# Fitting a minibinder to a DUF86 protein

A tryptophan, flanked by small and aliphatic residues on a helix, marks this site on a DUF86 domain-containing protein from Hyphomicrobiaceae. We approach it with a helical minibinder of 76 residues.

Target: MKAMKDVLIPLHDILSEIEFLHSIRDRSTFEQFKASSSDLRAAAYSVMVISEAVRRIPEDWLAEYPATPWHAIRSIGNKLRHEYQRVSEAILWGIIADSAVELEVTLRDMLGKRART

Starting binder: MTAEEVAKRVARLIWSAGLIDDFSPEEREEARELVRETYRLWREVFRDRPGEDSAQNKREVLEFLASLLGVDLEEV

This is the structural model for those sequences.
């Protein structure tokens, strides 16, 4: 019912942001990304949204995916929010090119399982 | 070892950038060793192509994490 769909909202929020990050990946090299102030800021914002949304996922759901560093993912948003200048462009691009791809696989598996319950 | 293995290790290590300041001494030493191991793998896999976009990004991530952790990559 409606309450069950509300608990899925964080998963959809993360997947929406990952789709946006894919668009940056698909139009850029790492060097082009580093040269784009707007893409750097947009990527940082998307990572902050992902980080915050993970905080809203039930812990027992996250525990089924122990290979994913959920604690670290939840924490990186705070670093970006308060210390943006200290998070390198290399970190943001590595998330775009690699980490978001792995996270997407995990989140789609979680969504498929939980949507059936 | 493959470029995919380097990318996978880097992809997981990246998230730790948000936690490094809060690591216990044990967690910090574990992270240092993971960075060293990943850098050795990176060096072997990308020996003949260190200027490629993917190789450069992975190197810069590892250099950034090493700086936060106090790892001297020249000694690895």
């Amino acid at each position: 019912m409606k309450a069950m769909k509300d608990v899925l909202i964080p998963l959809h929020d993360i997947l929406s942001e990952i789709e946006f990050l894919h668009s940056i990946r698909d139009r850029s090299t790492f060097e082009q990304f580093k040269a784009s102030s707007s893409d750097l800021r947009a990527a940082a914002y998307s990572v902050m949204v992902i980080s915050e949304a993970v905080r809203r996922i039930p812990e027992d759901w996250l525990a089924e995916y122990p290979a994913t560093p959920w604690h670290a993912i939840r924490s990186i948003g705070n670093k970006l929010r308060h210390e943006y200048q200290r998070v390198s462009e290399a970190i943001l691009w590595g998330i775009i090119a690699d980490s978001a791809v792995e996270l997407e696989v995990t989140l789609r598996d979680m969504l498929g399982k939980r949507a059936r319950t | 070892m493959t470029a995919e293995e380097v990318a996978k290790r880097v992809a997981r290590l990246i998230w730790s950038a948000g936690l490094i300041d809060d690591f216990s001494p044990e967690e910090r030493e574990e992270a240092r060793e993971l960075v060293r191991e990943t850098y050795r793998l990176w060096r072997e896999v990308f020996r003949d192509r260190p200027g490629e976009d993917s190789a450069q990004n992975k190197r810069e991530v590892l250099e950034f994490l090493a700086s936060l952790l106090g790892v001297d990559l020249e000694e690895v």

Every structure and every effect on binding here is computed, not measured. Mutations are always in the binder, and each mutant is made from and compared with the parent, the best design so far.

## 1. G18D+D21V+N57I

Problem: My colleague expects G18D+D21V+N57I to bind more poorly than the parent. Do you?

Solution: Your colleague has the prediction: far weaker, with no reliable placement. In the parent, G18 grazes the target, D21 forms a salt bridge with target K79, and N57 hydrogen-bonds to the backbone of target A90. Any of these changes could be responsible.

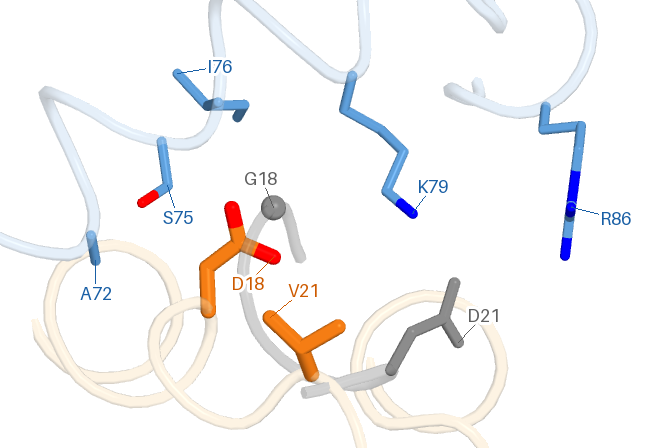
G18D+D21V overlaid on the parent's pose near target S75, I76 and K79, with old side chains gray, new ones orange and target residues blue. Throughout, dashed lines are the polar contacts of just the one model drawn; some don't hold up in repeat predictions, and the text doesn't count them.

## 2. L19M

Problem: If we make L19M, do we lose predicted affinity?

Solution: No, we gain it, and this mutant becomes the parent. On helix 1, methionine keeps leucine's contacts with target H71 and A72 but leaves S75. The contacts do not explain the gain.

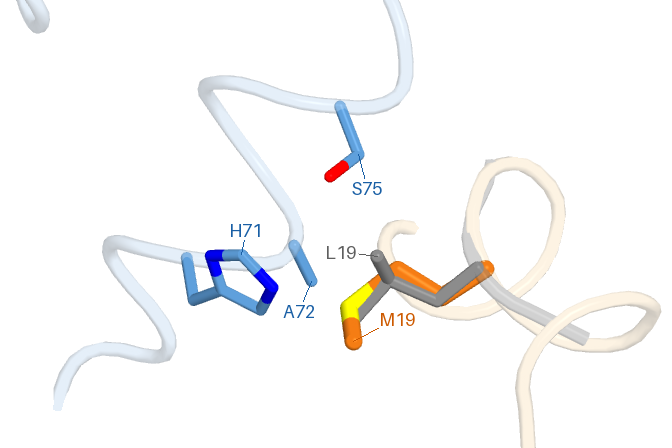
L19M beside target H71, A72 and S75.

## 3. N57V

Problem: Is N57V predicted to bind less well than the parent?

Solution: Yes, far weaker binding is predicted, and no dependable pose emerges. On helix 3, N57 rests against target F30 and W93 while bonding to the A90 backbone. Valine's side chain cannot hydrogen-bond, a likely cause.

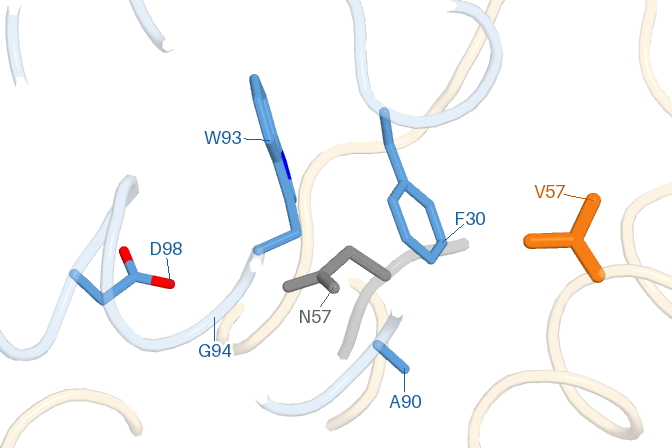
N57V overlaid on the parent's pose near target F30, A90 and W93.

## 4. A17L+M19L+Q56R

Problem: Claim: A17L+M19L+Q56R is a better predicted binder than the parent. Agree or disagree?

Solution: Agree, far better, and it becomes the parent. Where alanine hardly reached the target, L17 meets its hydrophobic I76 and I91. R56 turns a hydrogen bond with target E31 into a salt bridge, though near the positive K34. The restored L19 keeps methionine's partners. This mutant alone cannot divide the credit.

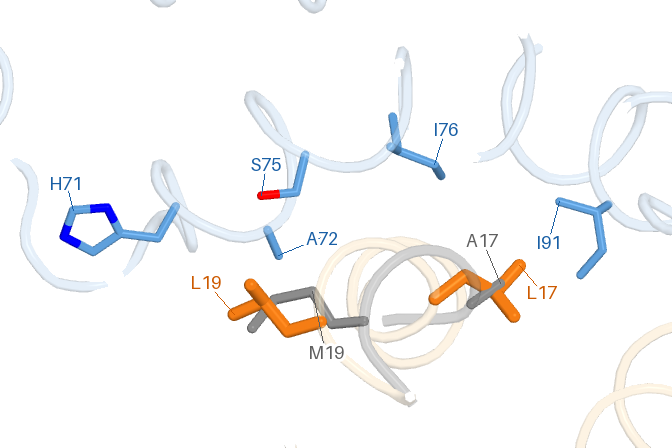
M19L+A17L among target H71, A72, I76 and I91.

## 5. L17A

Problem: Is my colleague correct to predict that L17A binds more poorly than the parent?

Solution: Yes, it is predicted to be far weaker. Alanine loses target I76 and I91 and only brushes K79. This single reversal shows that L17 matters, probably by covering those isoleucines.

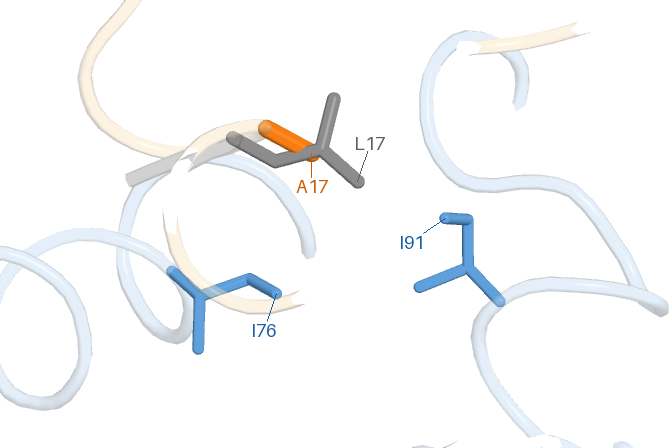
L17A facing target I76 and I91.

## 6. L19F+E60R+F64L

Problem: Does L19F+E60R+F64L cost us predicted affinity?

Solution: Yes, it falls. The binder shifts: F19 leaves target H71 for S75, I76 and K79, and L64 moves from around target I91 to F30 and W93. R60 gives up glutamate's salt bridge to target K34, and R12 loses its bridge to target E102. No single cause stands out.

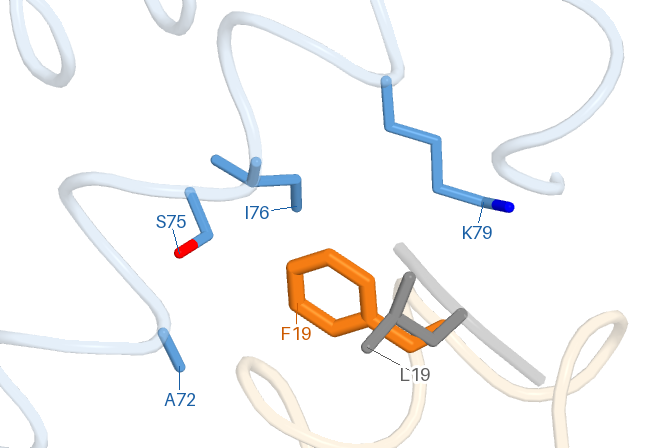
L19F near target A72, S75, I76 and K79, with the parent overlaid on the new pose.

## 7. K8I+I14L+L17R

Problem: Should we anticipate weaker predicted binding from K8I+I14L+L17R?

Solution: Yes, far weaker in the prediction, which finds no trustworthy pose. K8 was peripheral, but I14 lay against target I91, G94 and I95. Reshaping it, or putting a charge where L17 covered hydrophobic surface, could spoil the fit.

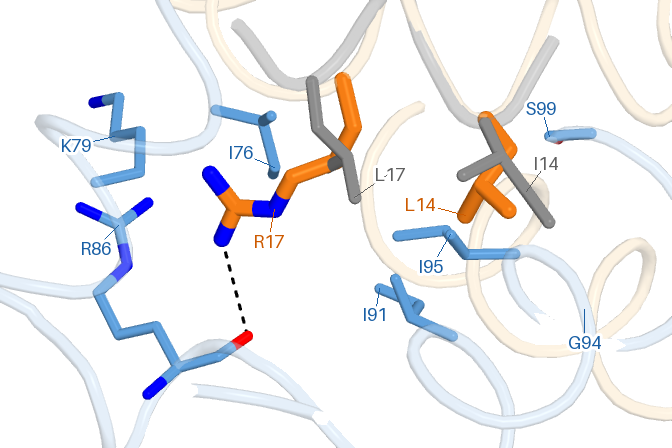
I14L+L17R near target I76, I91, G94 and I95.

## 8. A7R+G18F+F64I

Problem: Claim: A7R+G18F+F64I improves predicted binding. Agree or disagree?

Solution: Disagree; it is far worse. R7 gains a salt bridge to target E102, but R12 loses its own. F18 reaches target I76, K79 and I95, while I14 loses I91, and I64 keeps only I91. New contacts may simply displace established ones.

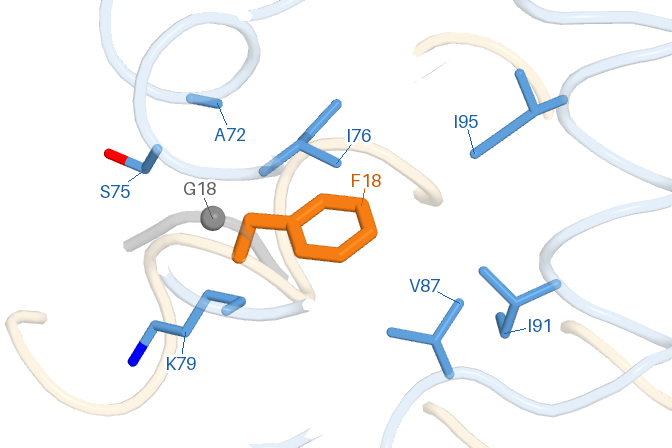
G18F among target I76, K79 and I95.

## 9. T2S+L34D+R56Q

Problem: My colleague expects T2S+L34D+R56Q to bind more poorly than the parent. Your opinion?

Solution: The prediction agrees: far more poorly. Q56 loses arginine's bridge to target E31, and D53 loses its bond to that residue's backbone. Binder positions 2 and 34 make no lasting target contact, though aspartate at 34 might destabilize helix 2.

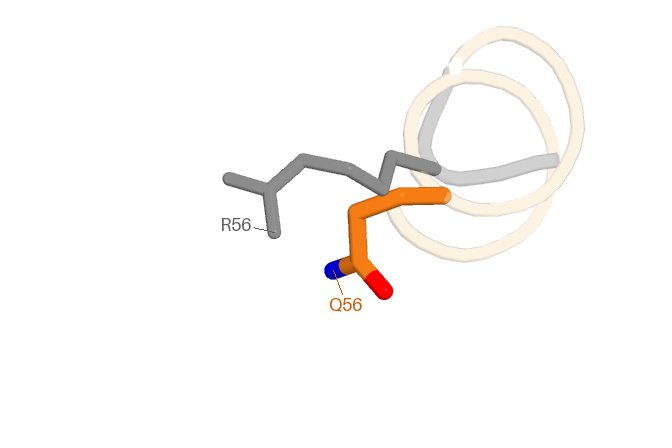
R56Q with the parent overlaid on the new pose and no target residue near enough to draw.

## 10. A7G+R28L+R56Q

Problem: If we make A7G+R28L+R56Q, does predicted affinity drop?

Solution: Yes, it drops. Position 7 still skims target D98, and 28 stays off the interface. Q56 touches target F30 and hydrogen-bonds to E31, but the salt bridge and D53's bond to the E31 backbone disappear again. This suggests arginine is preferable, although R56Q has not been tested alone.

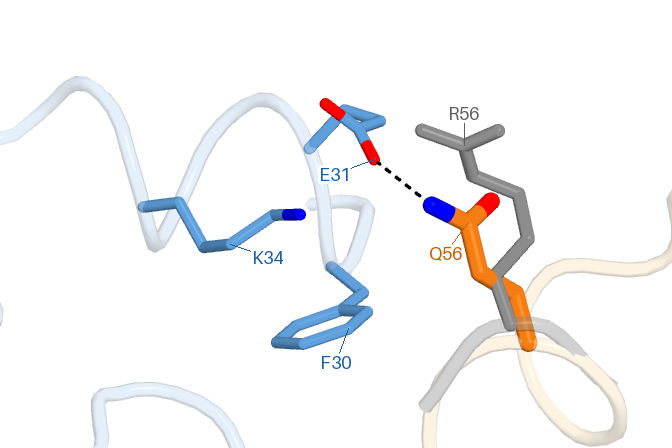
R56Q beside target F30, E31 and K34.

## 11. W15N

Problem: Would one anticipate W15N to weaken modelled binding?

Solution: Yes, a large loss is predicted. Tryptophan spans target P69, I73, I76, I95, S99 and L103, whereas asparagine retains only P69. Nearby, A11 and R12 lose target S99 and E102, respectively. The big ring appears to anchor helix 1 in a largely hydrophobic pocket.

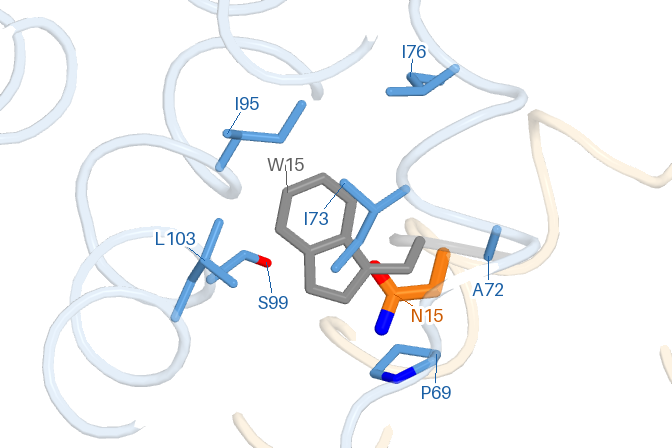
W15N among target P69, I73, I76, I95 and L103.

## 12. L19I

Problem: Claim: L19I is predicted to outbind the parent. Agree or disagree?

Solution: Disagree; predicted binding is about equal, so L19 stays. Isoleucine, similarly sized and nonpolar, touches the same target H71 and A72.

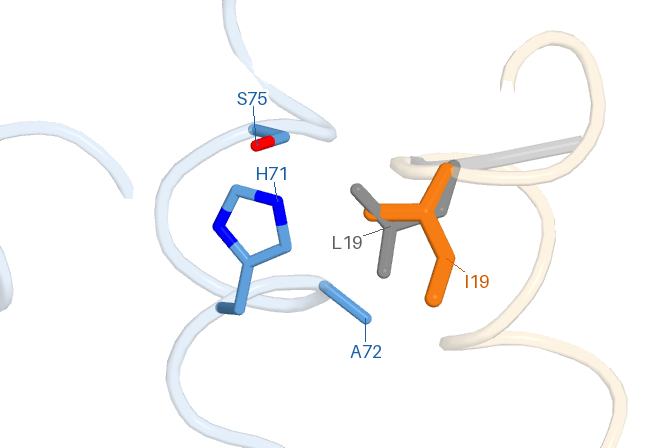
L19I beside target H71, A72 and S75.

## 13. F64E

Problem: Does F64E bind more poorly than the parent, as my colleague predicts?

Solution: No, computed binding is comparable, and the parent stays. Phenylalanine contacts target R86, S88 and I91, while glutamate just grazes S88. A new salt bridge from D21 to target R86 may compensate.

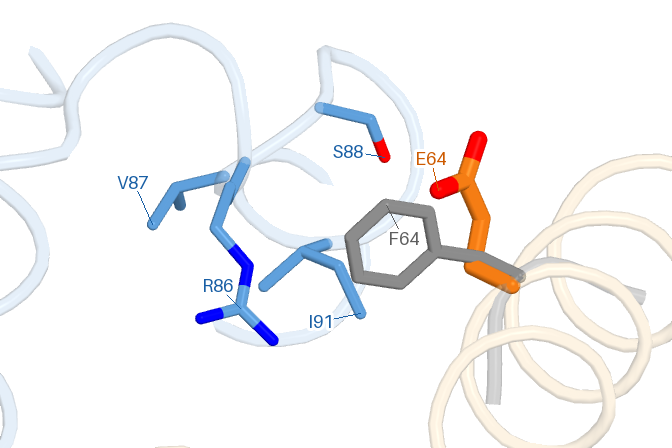
F64E near target R86, S88 and I91.

## 14. I20Q

Problem: Do we lose predicted affinity with I20Q?

Solution: Yes, a great deal. I20 scarcely touches target K79, so losing that contact explains little. However, L17 also loses target I91, and F64 loses R86. Perhaps I20 supports the binder's own shape.

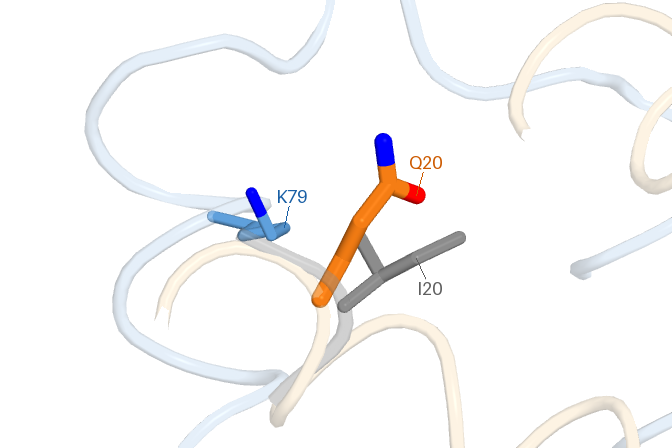
I20Q near target K79.

## 15. I14M+D53Q+N57V

Problem: Is I14M+D53Q+N57V expected to bind less well than the parent?

Solution: Yes, far weaker binding is expected. M14 keeps isoleucine's partners, but Q53 abandons aspartate's hydrogen bonds to the backbone of target F30 and E31. V57 loses the bond to target A90 and only skims W93. N57V was damaging alone, so it may suffice here.

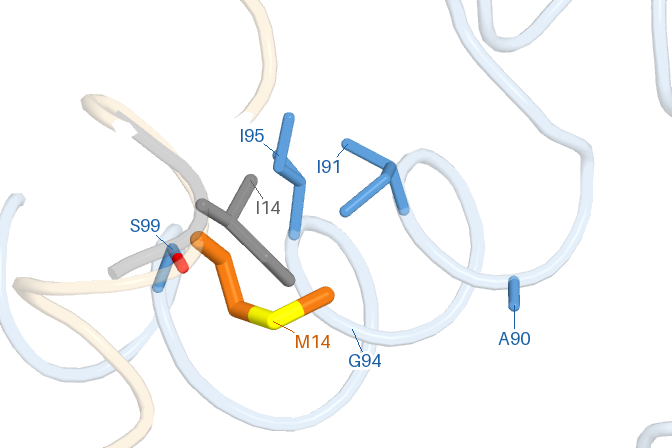
I14M against target I91, G94 and I95.

## 16. A11E+R12M+L17N

Problem: Claim: A11E+R12M+L17N binds better in the prediction. Agree or disagree?

Solution: Disagree; it is far worse. E11 still hydrogen-bonds to target S99 but brings negative charge against E102. M12 trades the E102 salt bridge for contact with target P69, and polar N17 only brushes leucine's former partners. Each could contribute.

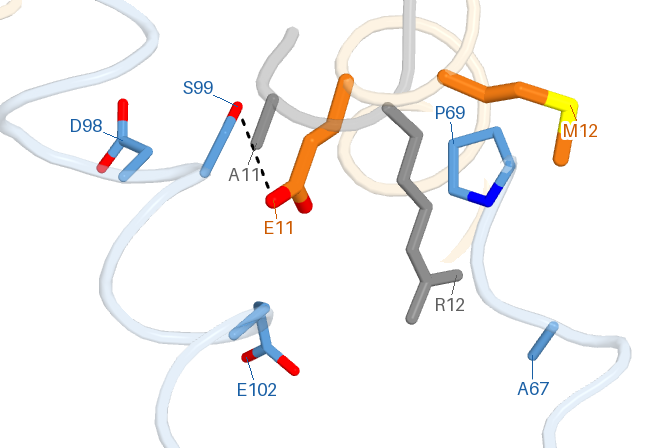
A11E+R12M near target P69, D98, S99 and E102.

## 17. A7Y+L17F+R28L

Problem: My colleague predicts that A7Y+L17F+R28L will bind more poorly. Is that so?

Solution: No, predicted binding is comparable, and the parent stays. Y7 now leans on target D98, and position 28 remains out of contact. F17 keeps target I76 and I91 and adds K79 and V87, while D21 loses its bridge to K79. Gains and losses may cancel.

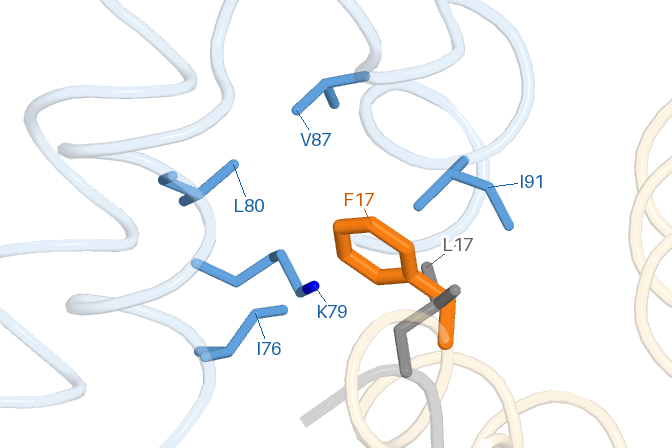
L17F among target I76, K79, V87 and I91.

## What this target wants

The best design is mutant 4, which differs from the start by A17L+Q56R. It is predicted to bind far better than the start, with a confidently modelled interface.

Final binder: MTAEEVAKRVARLIWSLGLIDDFSPEEREEARELVRETYRLWREVFRDRPGEDSARNKREVLEFLASLLGVDLEEV

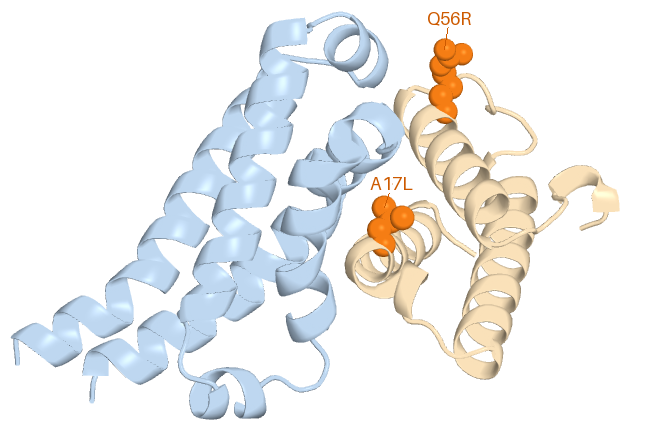
The final complex, with the target pale blue, the binder pale orange and the changed side chains as orange spheres.

On helix 1, the predictions favor hydrophobic side chains over the target's isoleucines: the large ring of W15, leucine or possibly phenylalanine at 17, and I14 alongside. At the edge, A11 meets target S99 and R12 pairs with target E102.

On helix 3, they favor polar precision: N57 bonding to the backbone of target A90 and, on less direct evidence, D53 and R56 engaging target F30 and E31. Positions 19 and 64 are more forgiving, accepting isoleucine and glutamate, respectively.

The predictions argue against small or polar residues at 15 and 17, branched hydrophobic ones at 57, and glutamine at 20, even though that position hardly meets the target.